Scientist: The target is an RNase A-like domain-containing protein from Cedecea, or possibly one domain of it. Its sequence is: MFNKTRYCRVVKSLSFTSGLAISLFISSAGAWAANTGLACTLPAGNFTAANWVSAQKTAATNNSHLVECHIGKDTSWLQQRTVQKQGNCTKQATASSWSDASAMWQSVGADIKTFCEKTDVPSGETRYVIKTDMKGSGAKVGEVYSKTKGSADIDDTQGAVTVLERYGSNNQWYILTGYPVLK

The starting binder is a nanobody, numbered sequentially rather than by an antibody scheme: QVQLVETGGGLVQAGGSLRLSCAASGNTDGISIMGWYRQAPGKQRELVAAIRDNGGTNYADSVQGRFTISRDNAKNAVYLQMNSLTPEDTAVYFCNAVKDSEESEFDFKEYWGQGTQVTVSS

Folding the sequences together gives this model.
């Protein structure tokens, strides 16, 4: 169902060879062979849910809604978000949350790892949306609330959305949000 | 809907300065990003500078250090101070606003101004 929504394309014909020569010469001046920025930066070489989440919380320019708005939120909190702003989490007609960082990481983390190796995002794009059809075994990974349908569990055969936002001119990205959805 | 009105374009000599202004009106709640793009004849529209509602900025490499973007959230206005202009800065400059959707966080709408011409003579 959502298999067509991933924008991960490998564009080998876009002159990777010129990027290789430039990246060795100007590595401190922003090599553009791959995406960079807070979404793709790891503390101490560990790319785990906990370490990545921690790094996202500390950035001065981080406008991420993922950690505050989409991890570990219970039904009551999700319901409140459908009628009013919750902290930094703007009102939404439909609100969802991952059960925890581990559940989030199985989808959002995989999407981020793939995105960080991507070299074909057009220069004018300020946001990049990844829609993923999860291929799990039916384990619960989150919950959604909507005003029209009420609450429902989300399992790992449903969908996920990961949104990245660019800051700076050198393919510097941070995660804006990421949440589970019903198909 | 959101309407964007640009002012401040014109003709200037190389080395000179201009200040662009853009005001948003209409349903402006939820505008998270405002910014400037430019398009020279025969070229693709490119980002010049953008600024979030929290003050975070994003500049094209070609303008870093010469251009400064600022934003007045109360007036829903964005400004671009352009210094040390060169003929390569000649383009139509478009104001842009990104409004987040209340229906879904991955949905957003972009609004564009009509553009203002900037011409830098040698």

What is the site like?

Colleague: It spans target strands carrying R127, K131, E165 and Y179, helical residues H70 and R81, and loops around N63, Q92 and Y167. All structures here are computed, and each mutation's effect is inferred from how a model rates the interface, not measured.

Scientist: I'll name binder residues first, then their target partners. The first step is R52→T in CDR2 with S101→L in CDR3. R52 touches N63, hydrogen-bonds to Y174 and forms a salt bridge with E165, though it lies near the like-charged R127. S101's backbone bonds to Q92.

Colleague: Predicted affinity falls. The model cannot place this variant reliably, so neither mutation can be singled out.

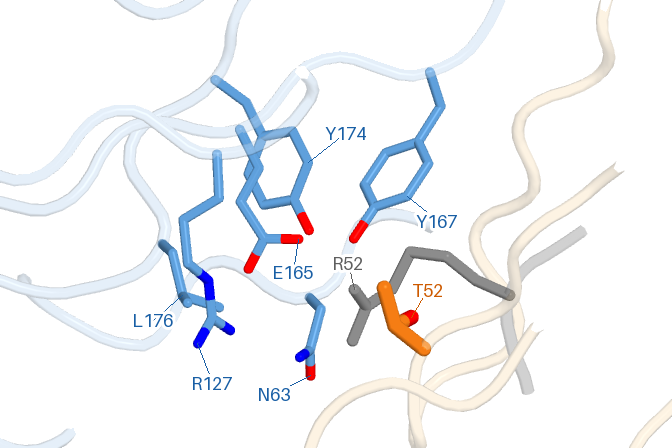
R52→T near target N63, R127, E165 and Y174, with the old side chain gray, the new one orange and target residues blue. Dashes in these pictures mark polar contacts in a single prediction; the text goes by what most predictions agree on, which may be fewer bonds.

Scientist: What about S32→H in CDR1 with N58→K in CDR2? S32 hydrogen-bonds to R127, while N58 lies against Y167 and bonds to G168's backbone.

Colleague: The pair ranks about level with the baseline, our best design so far. The binder shifts, H32 only grazes R127 and E165, and K58 still meets Y167. Neither original hydrogen bond seems indispensable.

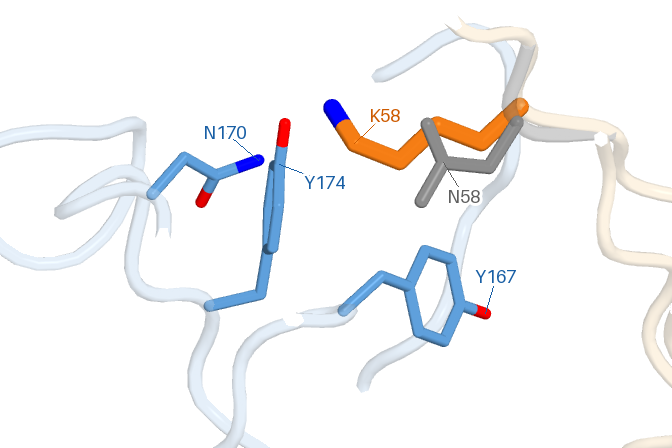
N58→K near target Y167, N170 and Y174, with the old binder overlaid on the new pose.

Scientist: And S32→V alone, replacing the serine that bonds to R127?

Colleague: That is expected to reduce affinity, and no dependable pose emerges. Histidine also gave up that bond, so valine's branched, nonpolar shape may be the difficulty.

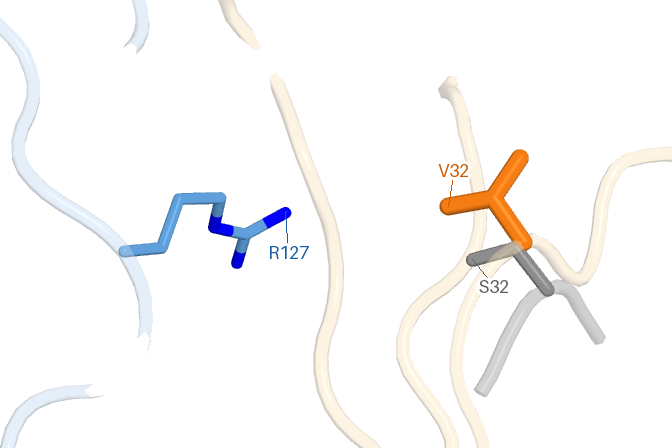
S32→V beside target R127.

Scientist: Next is N58→G with Y59→D. N58 contacts Y167 and G168, and Y59 just brushes G168 and S169.

Colleague: Predicted binding is essentially unchanged, so the baseline stays. G58 and D59 form backbone-to-backbone hydrogen bonds with Y167 and S169, respectively. Main-chain contacts may compensate for the lost side chains.

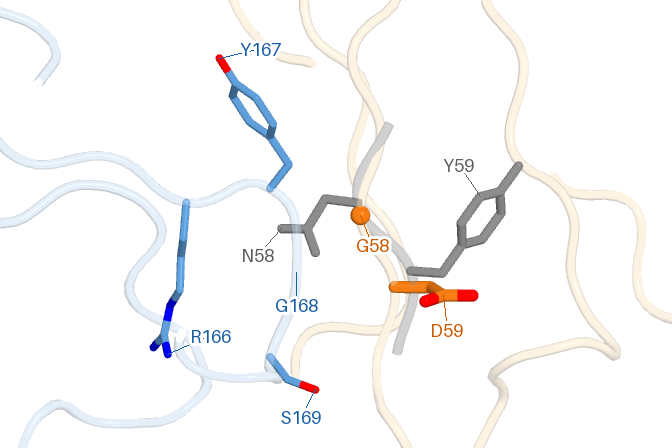
N58→G and Y59→D beside target R166 through S169.

Scientist: In CDR3, take S104→L with E105→L. S104's backbone bonds to Q92. E105 has a salt bridge to R81 and hydrogen bonds to H70, T177, Q92 and Y179.

Colleague: The ranking hardly moves. The binder resettles with L104 skimming Y179 and V181, and L105 against K131. Its E102 takes over the contacts with H70 and R81, which suggests that this patch favors a carboxylate, whichever position supplies it.

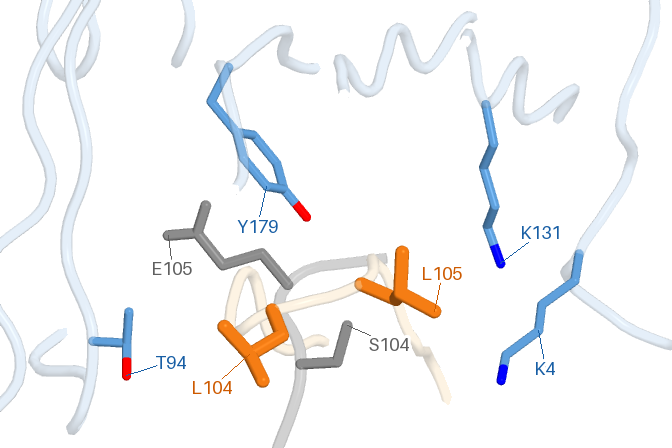
S104→L and E105→L near target K131 and Y179, with the old binder overlaid on the new pose.

Scientist: How does F106→R fare? The phenylalanine rests on V129, K131 and V161, with a backbone bond to Y179.

Colleague: Predicted affinity holds steady. Despite a shift in pose, R106 keeps both valines and the Y179 bond. Its long aliphatic stem probably stands in for the ring.

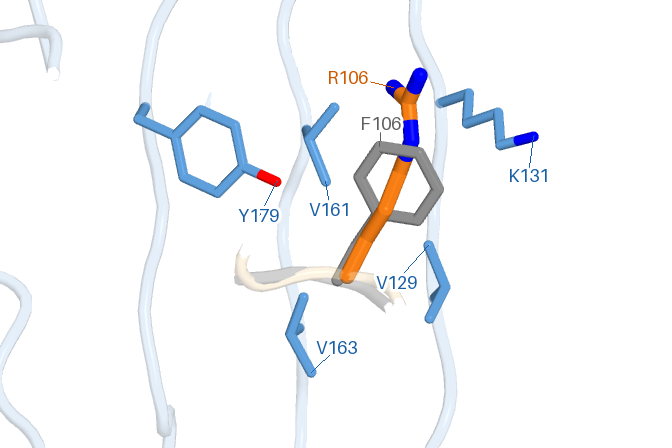
F106→R among target V129, K131, V161 and Y179.

Scientist: Still on the starting design, consider R52→V. That arginine contacts N63, E165 and Y174 and sits near R127.

Colleague: This is predicted to boost binding, and it becomes the baseline. The binder moves, and V52 nestles against N62, N63 and Y167. Binder L47 and A50 also reach Y167, and I33 meets N63. Removing a long cation near R127 plausibly relieves repulsion and allows closer packing, outweighing the lost salt bridge. The earlier threonine is similar in size, but it is polar and came with S101→L.

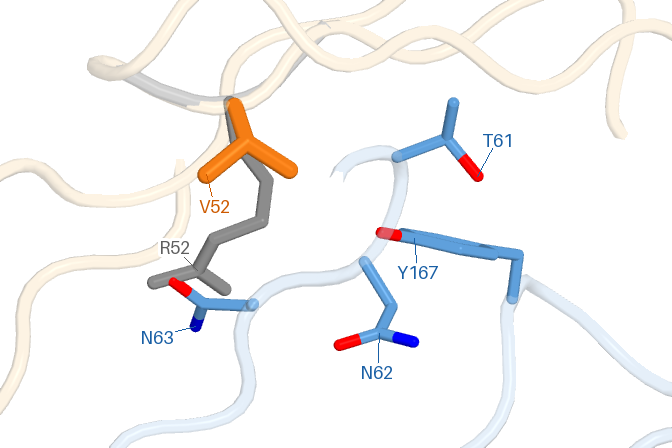
R52→V near target N62, N63 and Y167, with the old binder overlaid on the new pose.

Scientist: From there, try V52→Q with D53→Q. V52 touches N62, N63 and Y167, and D53 forms a salt bridge with K85.

Colleague: The variant ranks far lower, with no trustworthy placement. A longer polar residue may spoil the packing at 52, the lost charge at 53 may matter, or both.

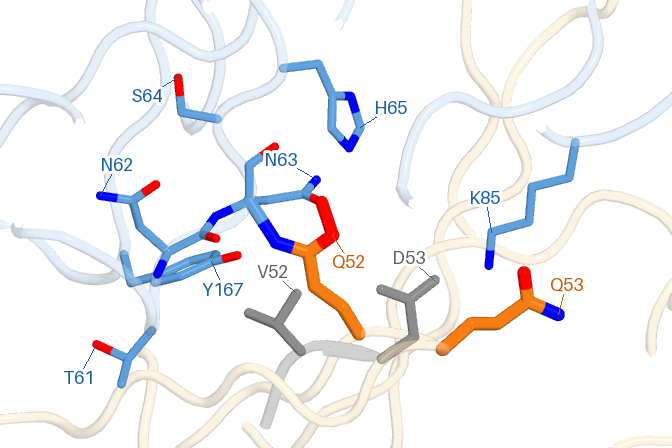
V52→Q and D53→Q near target N62, N63, K85 and Y167.

Scientist: What of A50→M with D53→H? A50 sits against Y167, and D53 pairs with K85.

Colleague: They are predicted to destabilize the complex greatly, leaving its geometry uncertain. Methionine could crowd Y167, but this pair also removes the aspartate, so the cause is unresolved.

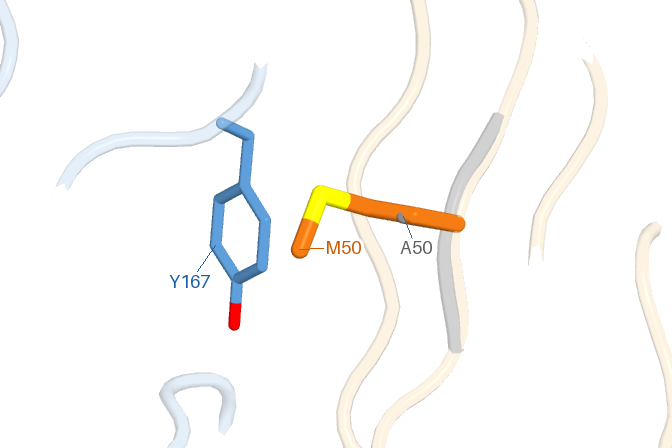
A50→M beside target Y167, with the variant overlaid on the earlier pose.

Scientist: Now F106→D with E110→Y, both in CDR3. F106 currently touches M1, V129 and K131, while E110 has no consistent partner.

Colleague: Together they are expected to enhance affinity, and both are carried forward. D106 forms a salt bridge with K131 and contacts V129 and V161. Y110 lies against T126 and hydrogen-bonds to R127's backbone. As the binder shifts, its A50 and V52 leave Y167. The new charge pair and the tyrosine's reach could each help, and their shares are unknown.

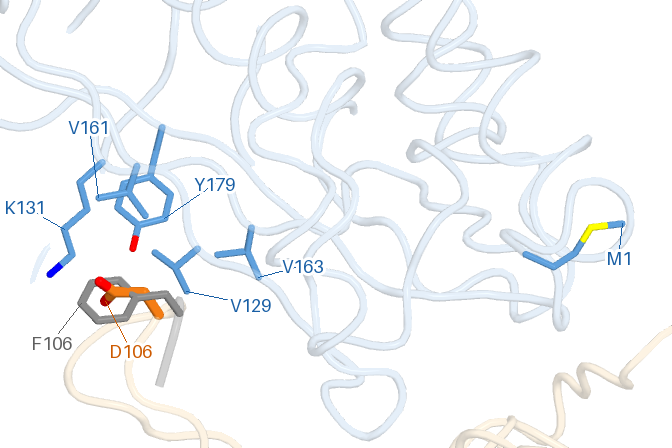
F106→D among target V129, K131, V161 and Y179.

Scientist: Then S32→D with T57→S in CDR2? In this baseline, S32 only grazes R127, as T57 does A60.

Colleague: Predicted affinity drops. D32 gains a salt bridge with R127 but lies near E165, while S57 makes faint contact with T61. Repulsion from that target glutamate may outweigh the bridge, though S57 could contribute.

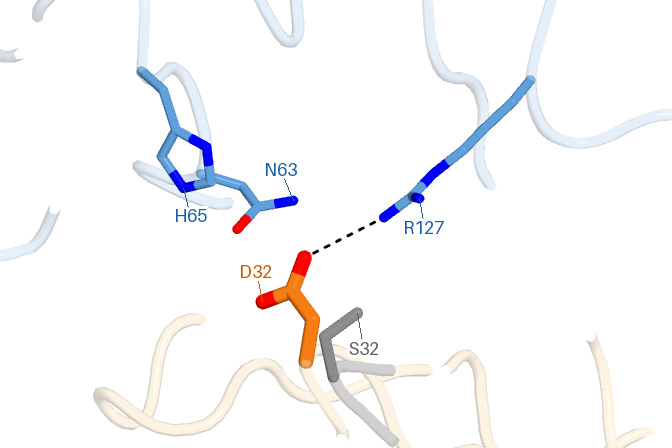
S32→D near target N63, H65 and R127.

Scientist: Consider I33→E in CDR1 with F108→P in CDR3. I33 lightly touches R127 and E165, and F108 covers R127, V129 and V163.

Colleague: The pair is predicted to diminish binding sharply, and the model settles on no convincing arrangement. Glutamate might be repelled by E165, while proline removes an aromatic surface and constrains the loop.

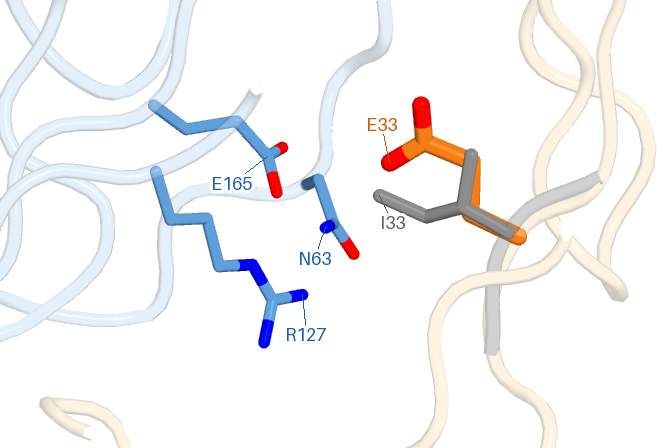
I33→E near target N63, R127 and E165, with the variant overlaid on the earlier pose.

Scientist: What about N54→M with N58→G, in CDR2? N54 makes marginal contact with N62, and N58 leans on Y167.

Colleague: Predicted affinity rises greatly, making this the baseline. M54 lies along T61, N62 and N63, with a backbone bond to N63, while G58 skims Y167 and G168. Binder A50 and V52 regain Y167, and S32's backbone bonds to N63. Methionine's flexible chain probably fits the target loop well, and glycine may make room, but neither is tested alone.

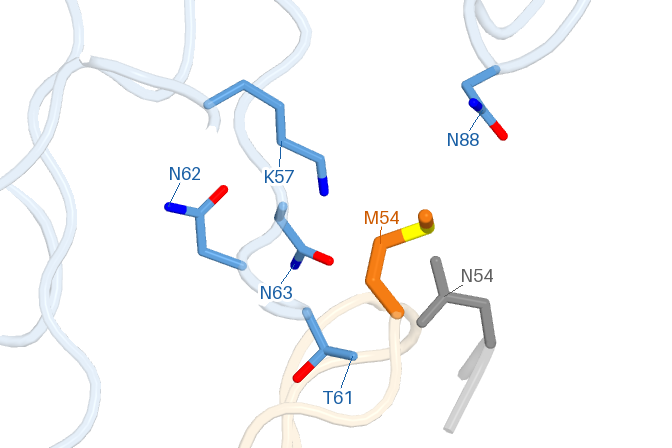
N54→M near target T61, N62 and N63.

Scientist: Nearby, take D53→E with G56→Q. D53 now hydrogen-bonds to N63, and G56 pairs backbone to backbone with T61.

Colleague: That ranks much lower. E53 finds no lasting partner, Q56 simply rests against T61, and binder S32 and M54 lose their backbone bonds to N63. The charge is preserved, so added length at 53 or lost flexibility at 56 may be responsible.

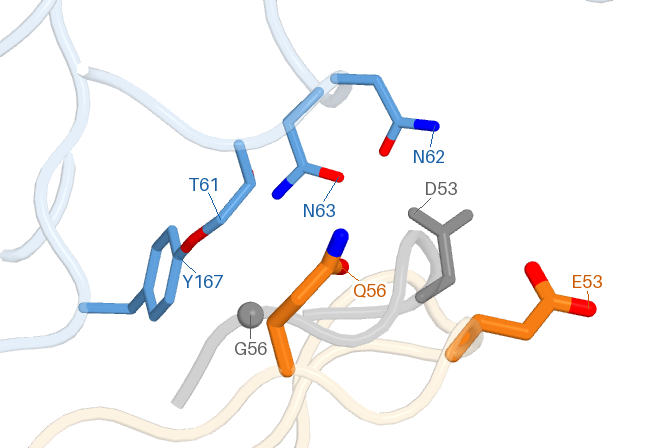
D53→E and G56→Q near target T61, N62, N63 and Y167.

Scientist: And S32→W with S104→I? S32 bonds to N63 and R127, and S104 to Y179.

Colleague: A large reduction in affinity is expected, and the binder's position is unclear. Both hydroxyls give way to bulky nonpolar groups, which could cost hydrogen bonds or cause crowding.

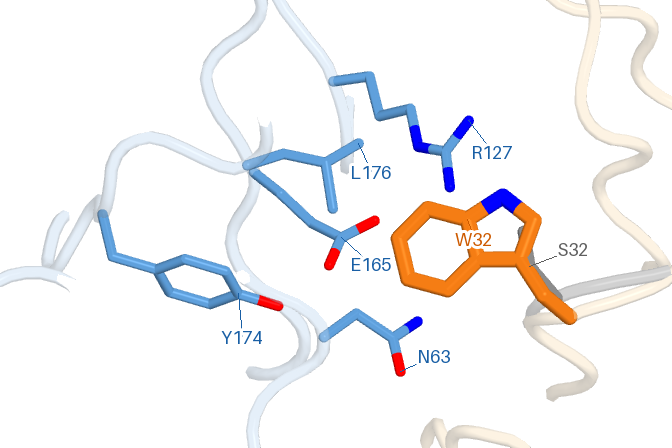
S32→W near target N63, R127 and E165, with the variant overlaid on the earlier pose.

Scientist: What does E102→T do alone? This CDR3 glutamate has a salt bridge with K91 and a backbone bond with A93.

Colleague: It is predicted to destabilize the complex severely. T102 keeps the A93 bond but loses the bridge, and binder S32, V52 and D53 lose contacts with N63. The charge pair may help hold the whole binder in position.

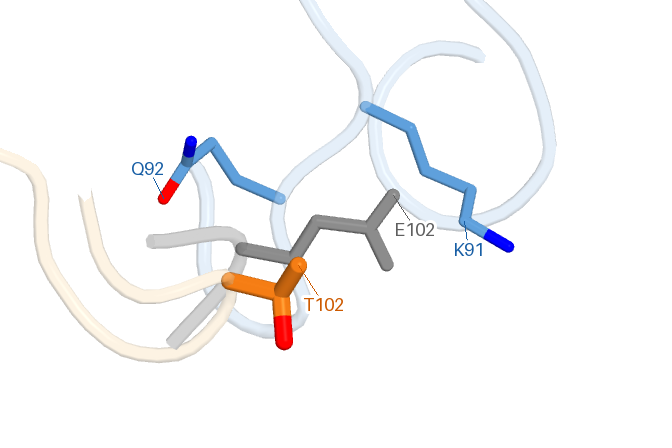
E102→T beside target K91 and Q92.

Scientist: How about Y59→I with S101→Q? Y59 brushes Y167, G168 and S169, and S101's backbone bonds to Q92.

Colleague: Predicted binding falls steeply. I59 stays loosely beside G168 and S169, Q101 only grazes Q92, and binder S32, D53 and M54 lose bonds to N63. Both variants that enlarge S101 rank lower, hinting that a small residue suits it, though each includes another mutation.

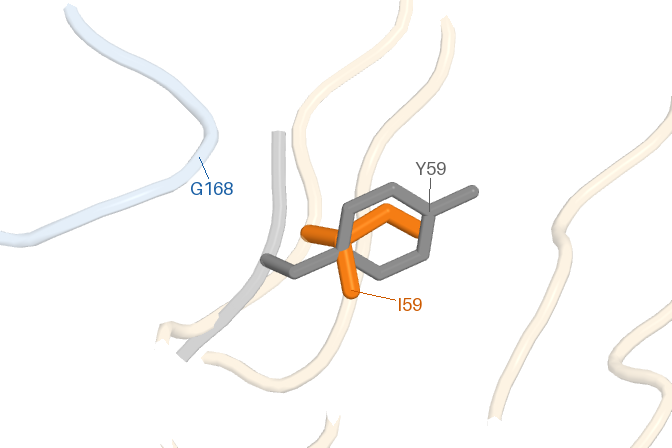
Y59→I beside target G168.

Scientist: Which design comes out best overall?

Colleague: The one carrying R52→V, N54→M, N58→G, F106→D and E110→Y. It ranks far above the start, with a confidently predicted interface: QVQLVETGGGLVQAGGSLRLSCAASGNTDGISIMGWYRQAPGKQRELVAAIVDMGGTGYADSVQGRFTISRDNAKNAVYLQMNSLTPEDTAVYFCNAVKDSEESEDDFKYYWGQGTQVTVSS

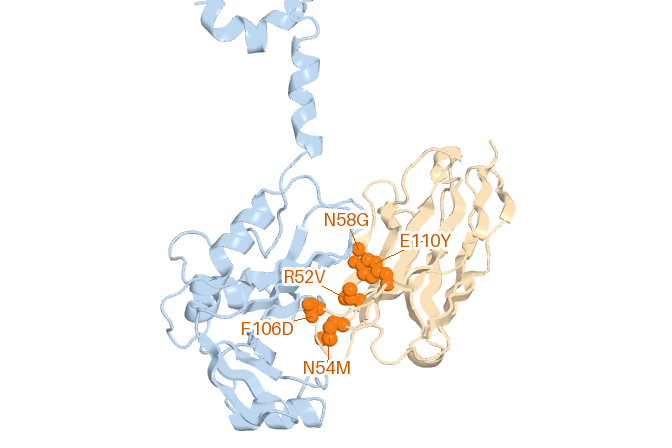
The final complex, with the target pale blue, the binder pale orange and the changed side chains as orange spheres.

Scientist: So what does this target want from a binder?

Colleague: The predictions favor an acidic CDR3, with binder D100, E102, E105 and D106 facing target R127, K91, R81 and K131, respectively. The evidence is clearest for E102, whereas 105 and 106 tolerated other side chains in the starting design. Aromatic F108 covers the target's R127 and V129, and Y110 bonds to R127's backbone.

In CDR2, they favor small nonpolar A50 and V52 against target Y167, with a short acidic D53, a flexible M54 and glycine at 56 along the target's T61 to N63 loop. Glycine also suits binder position 58, and serine remains the safest choice at 32 and 101.

They argue against arginine at binder position 52 and against losing the charge at 102. More tentatively, since the evidence comes from paired mutations, avoid acids at 32 or 33 near target E165, proline at 108, and added bulk at 50, 53 or 56.